What an acyl carrier protein asks of a small helical binder

The target is an acyl carrier protein from Streptomyces platensis, possibly one domain of it. Proteins of this family carry growing acyl chains between the enzymes of a pathway.

Target sequence: MAAVLTIDDLLRVLAECAGETAGADPSGDDAHRTFEEMGYDSLVLLETNARLKQDFGIDIPDEADGAKTPADLLTLANATTVGVA

The binder is a 78-residue miniprotein, which begins as the first baseline.

Starting binder: SPPSFAERAMSLITDVLRDVLEENGGEEITEDIVNEAFERLKKLAKAKNINFFDFDDEADKEKLKNYLKRLKKRLKAQ

Folding the sequences together gives this model.
Amino acid sequence: MAAVLTIDDLLRVLAECAGETAGADPSGDDAHRTFEEMGYDSLVLLETNARLKQDFGIDIPDEADGAKTPADLLTLANATTVGVA
Amino acid sequence: SPPSFAERAMSLITDVLRDVLEENGGEEITEDIVNEAFERLKKLAKAKNINFFDFDDEADKEKLKNYLKRLKKRLKAQ
Repeated sequence: MAAVLTIDDLLRVLAECAGETAGADPSGDDAHRTFEEMGYDSLVLLETNARLKQDFGIDIPDEADGAKTPADLLTLANATTVGVA
Repeated sequence: SPPSFAERAMSLITDVLRDVLEENGGEEITEDIVNEAFERLKKLAKAKNINFFDFDDEADKEKLKNYLKRLKKRLKAQ
């Protein structure tokens, strides 16, 4: 059974795929920074999408062009798992 | 369930990069190693119609270098 993905889980997975020791950074709103601003390239994002499938059962659609921030990706991920499937 | 596109793509990419690292075992990640990895990934992308990469950007080569370092560290930990 797929769980609803939290922003904290998503930010953790992103940081791990980027090779960062992910600490919570409460000083900024990382959920709304673009991946470009965070220094996350397409390879990091691809690995993140693979990890979301492996760890949470979430299959992110190929429509990645519309997801420029973690919040966008979170919305897409949760729409995929919470829907009628 | 069947593997996602991202899972299949990452498996292919990782196989390519692991081969590059094994062919250059024990060496630091040089510009030549990064360029070789970049060219192999570009060929893979064309062969498999993977459209998520911009492999012609110098910034992407620096990110690939960082990924290779991370992958090499992960392989050594096994």

Every structure and outcome here is a computed prediction; none was measured in an assay.

The site on the target is mostly helical. Leu43, Leu46 and Ala50 offer nonpolar surface, Glu47 and Asp41 carry negative charge, and Lys53 is positive. The loop residue Gly19 lies at the edge, beside Cys17 and Ala18. The binder meets this surface with its first and third helices and two loop stretches.

Q: The first round joins A9Y/M10W in helix 1 with F53N in a loop. In the binder, Met10 packs on target Leu43, Leu46, Glu47 and Ala50, Phe53 packs on Leu43 and Leu46, and Ala9 only grazes Leu46. Is binding to the target enhanced by this variant?
A: No, predicted binding is greatly diminished, and the baseline stays. The model settles on no reliable pose, so there are no new contacts to read. Polar Asn53 probably suits the leucines poorly, though the three changes can't be separated.

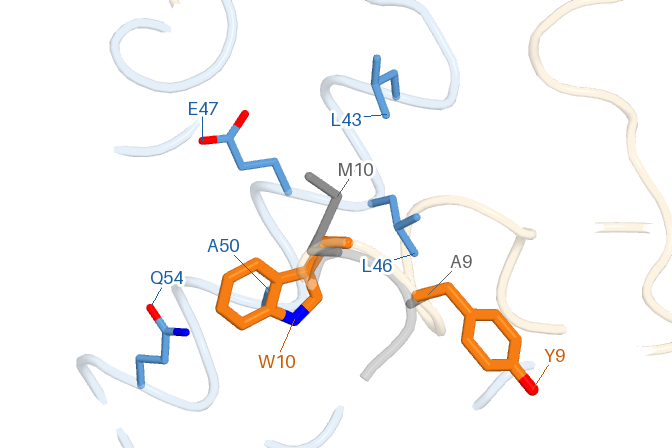
Close-up of M10W and A9Y near target residues Leu43, Leu46 and Ala50, with old side chains gray, new ones orange and the target blue. The close-ups each come from a single predicted structure, whose polar contacts are dashed; the discussion ignores those that don't recur across predictions.

Q: Next comes P2D/Y67M/R70Q. Pro2 makes a backbone hydrogen bond to target Lys53, and Tyr67 packs on Leu43. Arg70 pairs its charge with Glu47, hydrogen-bonds to the backbone of Cys17 and packs on Ala18 and Gly19. If we make these substitutions, do we lose affinity?
A: Yes, predicted affinity falls far, and the baseline is kept. The placement is too uncertain to give contacts. Gln70 has no charge to offer Glu47, which may be part of the cause.

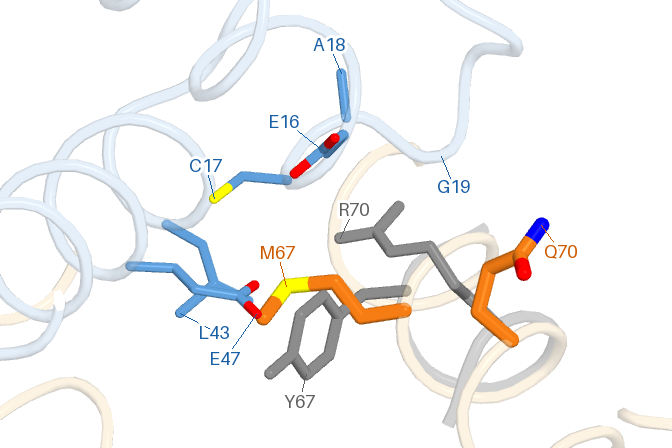
Close-up of R70Q and Y67M near target residues Cys17, Leu43 and Glu47.

Q: R70E now stands alone, replacing the same Arg70 in helix 3 and its contacts with Glu47, Cys17, Ala18 and Gly19. Where does it stand relative to the baseline in binding the target?
A: Far behind it, by prediction, so the baseline doesn't change. No dependable pose emerges. With a single substitution the loss belongs to position 70, and a negative side chain there likely repels Glu47.

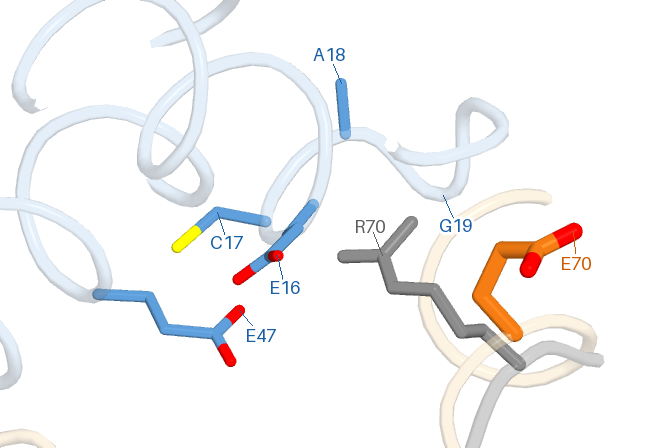
Close-up of R70E near target residues Cys17, Ala18 and Glu47.

Q: E7P/L64F/R70V touches two helices. Glu7 forms a salt bridge with target Lys53 and packs on Ala50 and Gln54; Leu64 sits at the fringe of Leu43; Arg70 has the role already described. Should I expect binding to stay intact, or change?
A: Change, for much the worse, according to the prediction; the baseline remains. The model can't place the variant with confidence. Val70 can't pair with Glu47, a plausible contributor among three.

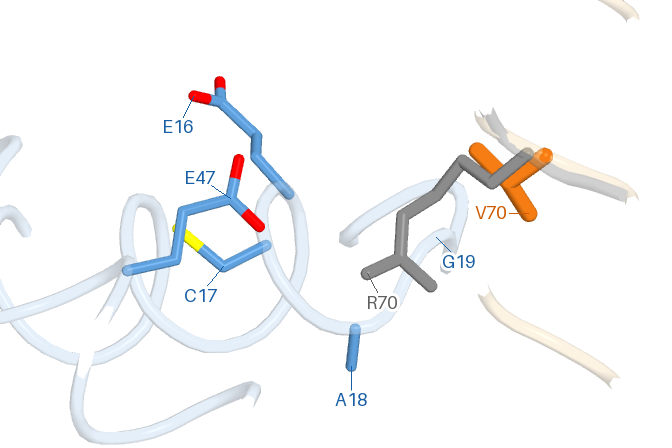
Close-up of R70V near target residues Cys17, Ala18 and Glu47.

Q: K65R alters helix 3 at a residue with no lasting contact with the target. Is binding enhanced?
A: Yes, predicted binding is enhanced, and K65R joins the baseline. Arg65 still makes no steady contact, while the binder's Phe5 now packs on target Asp62. Lys and Arg share a positive charge, and the contacts don't explain the gain.

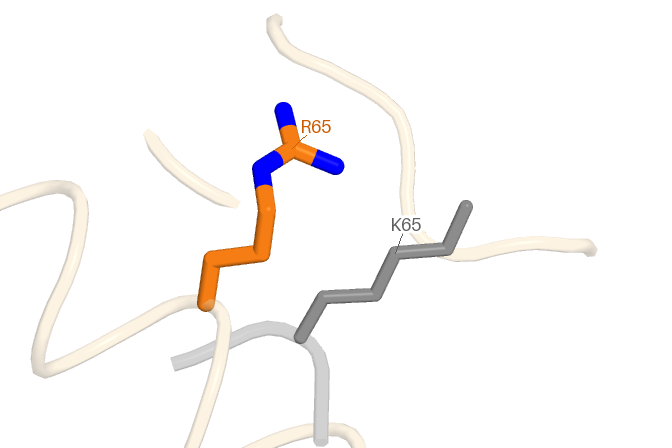
Close-up of K65R, with no target residue close enough to be drawn.

Q: F5E/Y67R/R74E puts charge at three places. Phe5 packs on target Leu46 and Asp62, Tyr67 on Leu43, and Arg74 pairs with Glu47 and hydrogen-bonds to the backbone of Cys17. Do we lose affinity?
A: Yes, a large loss is predicted, and the substitutions are dropped. No trustworthy pose remains. Glu74 would set like charge against Glu47, one likely problem among the three.

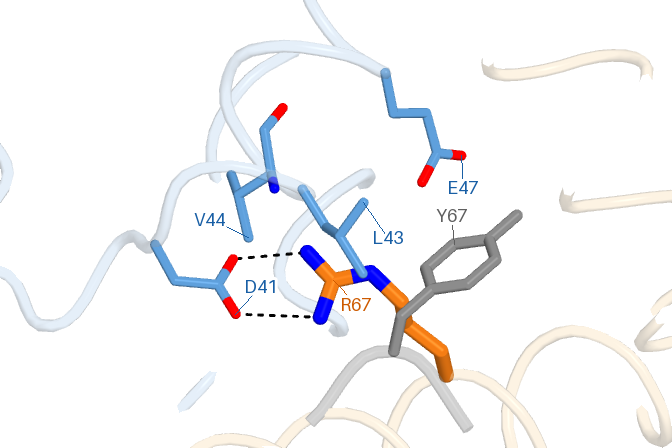
Close-up of Y67R near target residues Asp41, Leu43 and Glu47.

Q: S4R/A6F/K63T/Y67N spans a loop and both contacting helices. Ser4 packs on target Lys53, Ala6 on Asn49 and Ala50, and Tyr67 on Leu43, while Lys63 packs on Asp41 and hydrogen-bonds to Ser42. Where does this variant stand against the baseline?
A: Well behind it in predicted binding, so the baseline holds. Its pose is unresolved. Arg4 may repel Lys53, but four changes arrive together and none can be singled out.

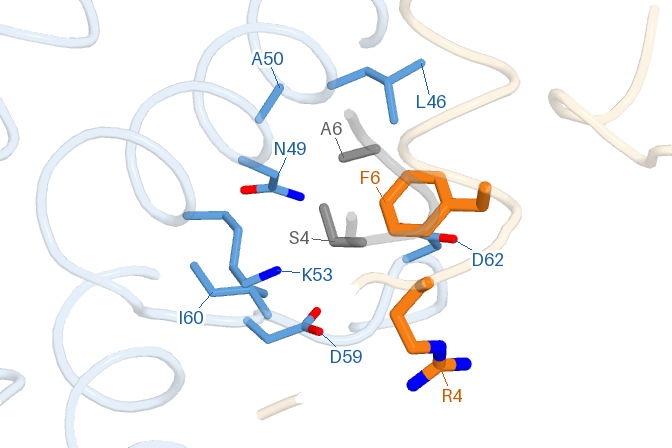
Close-up of A6F and S4R near target residues Asn49, Ala50 and Lys53.

Q: E7Q, made alone, swaps the Glu7 that pairs with target Lys53 and packs on Ala50 and Gln54. Does binding stay intact, or change?
A: It changes, much for the worse by prediction, and Glu7 is retained. Gln7 still packs on Ala50 and Lys53, but the salt bridge is gone. Elsewhere Ala9 gains packing on Leu46 and Phe5 loses Asp62. Losing the charge is the likely reason in this background.

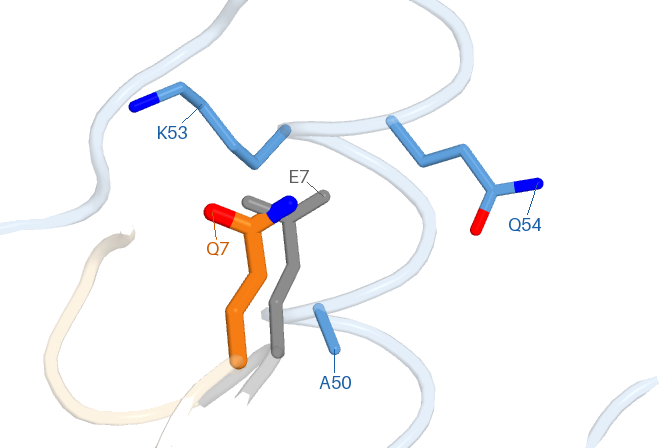
Close-up of E7Q near target residues Ala50, Lys53 and Gln54.

Q: A6S is a small substitution in helix 1, where Ala6 packs on target Asn49 and Ala50. Is binding enhanced?
A: No, predicted binding is plainly diminished, and Ala6 stays. Ser6 packs on the same two residues, so the contacts don't account for the drop.

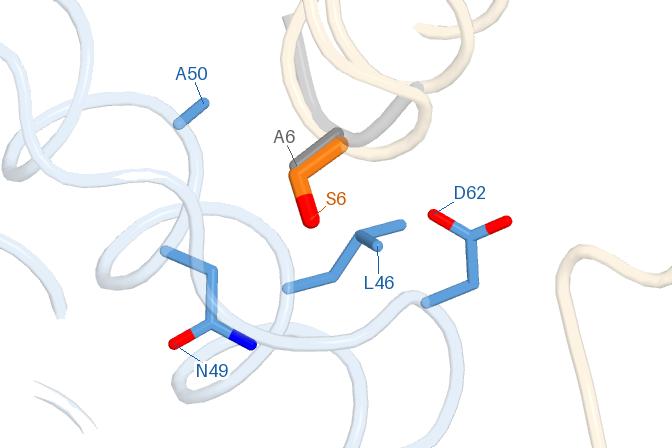
Close-up of A6S near target residues Leu46, Asn49 and Ala50.

Q: S1Q/F5R/E7T/I13M follows. Phe5 packs on target Leu46 and Asp62, and Glu7 holds Lys53 and packs on Ala50 and Gln54. Ser1 lies just within reach of Lys53, as Ile13 does of Leu43 and Leu46. If we make these substitutions, does affinity fall?
A: Yes, steeply, in the prediction, and the baseline carries on. There is no firm pose to inspect. Charged Arg5 probably makes a poor partner for Leu46, though the group hides each share.

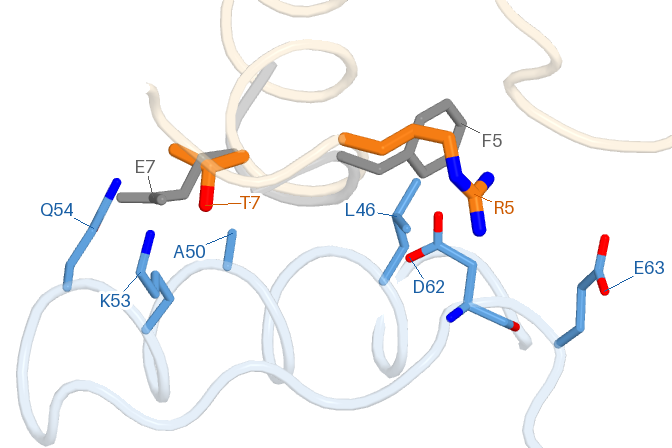
Close-up of E7T and F5R near target residues Leu46, Lys53 and Asp62.

Q: S1D/M10W/F53R/R74I changes both ends of the interface. Ser1 sits near target Lys53; Met10 packs on Leu43, Leu46, Glu47 and Ala50; Phe53 packs on Leu43; Arg74 pairs with Glu47 and bonds to the backbone of Cys17. Where does the variant stand?
A: Far behind the baseline, as modelled, and it is set aside. The model commits to no pose. Ile74 can't pair with Glu47, which may contribute.

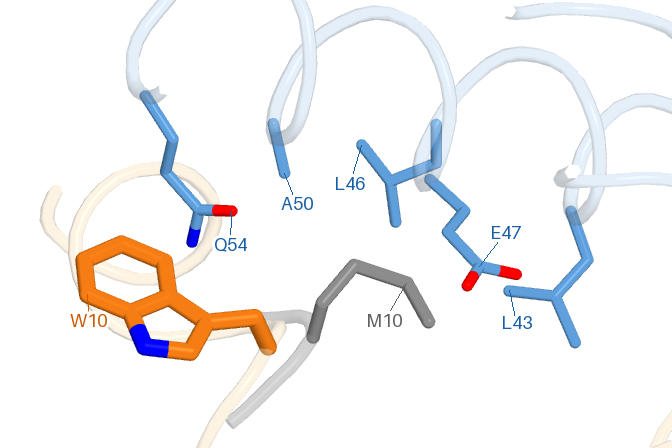
Close-up of M10W near target residues Leu43, Leu46 and Ala50.

Q: A6F tests bulk by itself at the position where Ala6 packs on target Asn49 and Ala50. Should I expect binding to change?
A: Yes, greatly for the worse by prediction, so Ala6 stays again. Yet Phe6 touches more: Leu46, Asn49, Ala50, Ile60, Pro61 and Asp62. Ala9 also packs on Leu46, and the backbone of Phe52 hydrogen-bonds to Ser42. Against that, Lys63 loses its bond to Ser42 and Arg74 comes near the like-charged Arg51 of the target. The large ring probably disturbs the fit nearby.

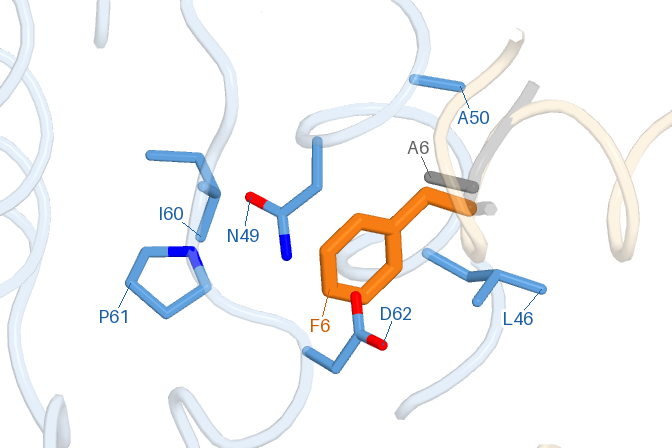
Close-up of A6F near target residues Leu46, Ala50 and Ile60.

Q: F5R/A6H/E7L/M10R rewrites one face of helix 1. Phe5 packs on target Leu46 and Asp62, Ala6 on Asn49 and Ala50, and Met10 on Leu43, Leu46, Glu47 and Ala50, while Glu7 pairs with Lys53. Is binding enhanced?
A: No, it is predicted to be severely diminished, and the baseline is unchanged. No convincing pose survives. Charged Arg10 likely fits the nonpolar part of this patch badly, but the round can't isolate it.

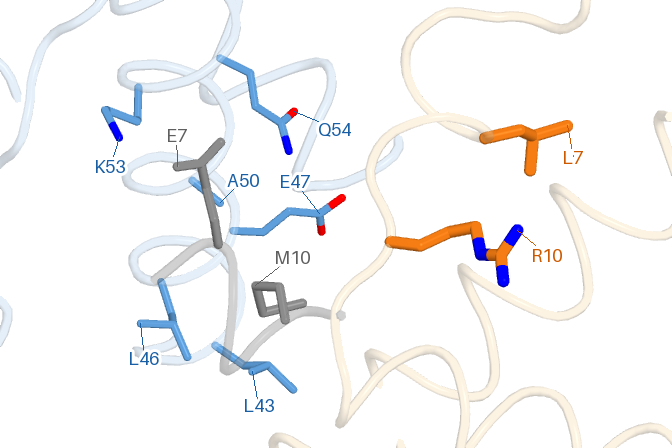
Close-up of M10R and E7L near target residues Leu43, Leu46 and Lys53.

Q: E7Q/I50L/K63A brings back a familiar change with two others. Glu7 pairs with target Lys53, Lys63 packs on Asp41 and hydrogen-bonds to Ser42, and Ile50, in a loop, has no steady contact. Do we lose affinity?
A: No, a gain is predicted, and all three enter the baseline. Gln7 keeps Ala50 and Lys53, Ala63 packs on Asp41 and Leu43, and Asp60 now hydrogen-bonds to Ser42; Met10 loses Leu43. Since E7Q alone did badly in the earlier background, the gain probably depends on its companions, though which one is unclear.

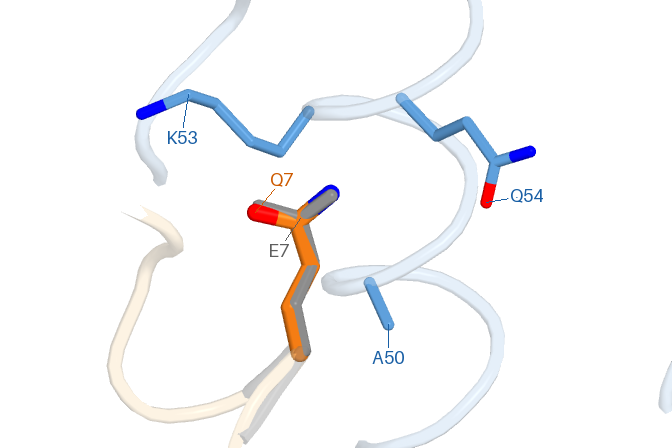
Close-up of E7Q near target residues Ala50, Lys53 and Gln54.

Q: Q7Y/L64I/R74K starts from that new baseline. Gln7 packs on target Ala50 and Lys53, Leu64 skirts Leu43, and Arg74 pairs with Glu47 and hydrogen-bonds to the backbone of Glu16 and Cys17. Where does the variant stand?
A: Far behind in predicted binding, so none of it is kept. Tyr7 just reaches Ala50 and Gln54, Ile64 remains at the edge of Leu43, and Lys74 has no steady contact. The bonds from Pro2 to Lys53 and Asp60 to Ser42 also vanish. Lys74 keeps the positive charge, so charge alone seems not to be enough there.

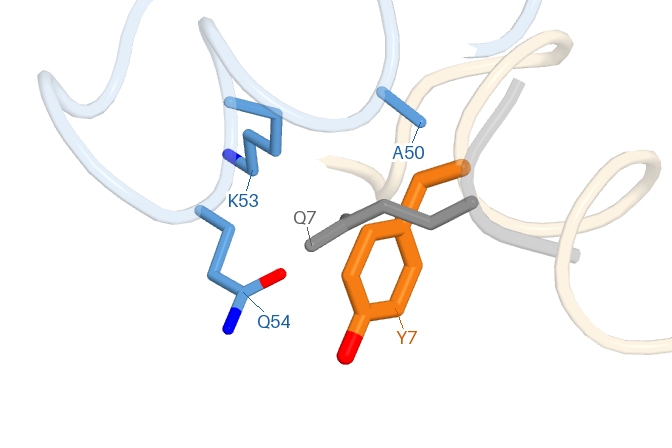
Close-up of Q7Y near target residues Ala50, Lys53 and Gln54.

Q: L17A/F38W/F53L/Y67F mixes distant and contacting positions. Leu17 and Phe38, in helices 1 and 2, have no steady target contact; Phe53 and Tyr67 both pack on target Leu43. Does binding stay intact, or change?
A: It changes for the better, by prediction, and all four are carried forward. Leu53 and Phe67 still pack on Leu43, now joined by Leu64. Ala6 loses Leu46, and Arg74 loses the backbone of Glu16. Less polar Phe67 may suit Leu43, but the four shares are unknown.

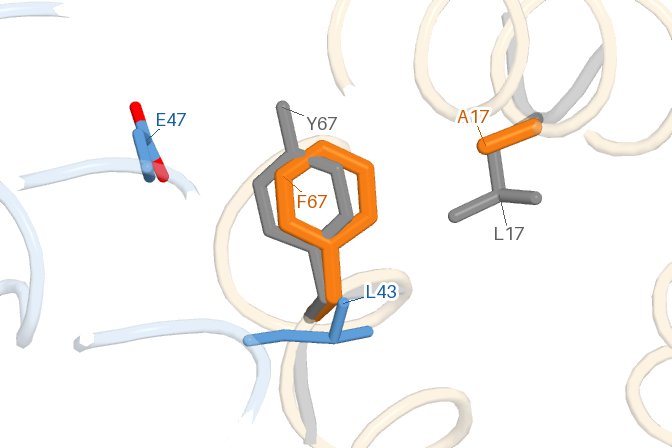
Close-up of Y67F and L17A near target residues Leu43 and Glu47.

This last variant is the best design overall, predicted to bind far better than the start.

Final binder: SPPSFAQRAMSLITDVARDVLEENGGEEITEDIVNEAWERLKKLAKAKNLNFLDFDDEADKEALRNFLKRLKKRLKAQ

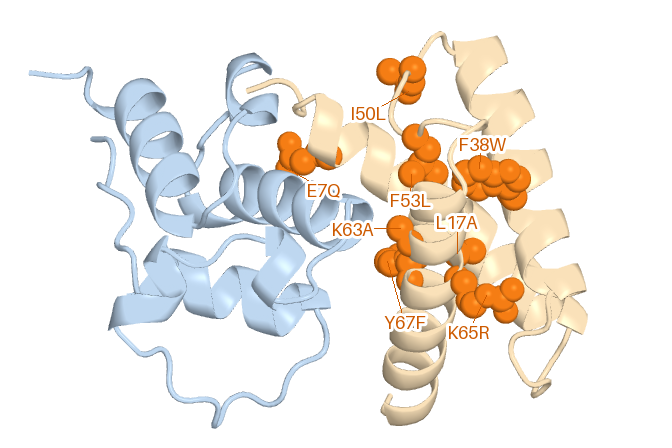
The whole final complex, with the target pale blue, the binder pale orange and the side chains that differ from the start shown as orange spheres.

What does this target want from a binder? The predictions favor arginine at positions 70 and 74, reaching the backbone of Cys17 and, from 74, the charge of Glu47. R70E fails alone; the other replacements at these two positions fail only within groups, so their evidence is softer. Around Leu43, they favor nonpolar side chains: Leu or Phe at 53, Phe or Tyr at 67, Leu at 64 and Ala at 63. Polar or charged choices at 53 and 67 appear only in losing groups, as does Met67.

Position 6 should stay a small alanine, since Ser and Phe each lose alone. Met10 is worth keeping against Leu46, Glu47 and Ala50, because Trp and Arg there occur only in failed groups. Position 7 depends on its surroundings: Gln hurts alone but belongs to the best design. Pro2 and Ser4 remain useful beside Lys53.

Avoid negative charge facing Glu47, bulk at position 6, and the assumption that more contacts mean better binding. K65R is a reminder that a residue away from the interface can matter in the predictions too.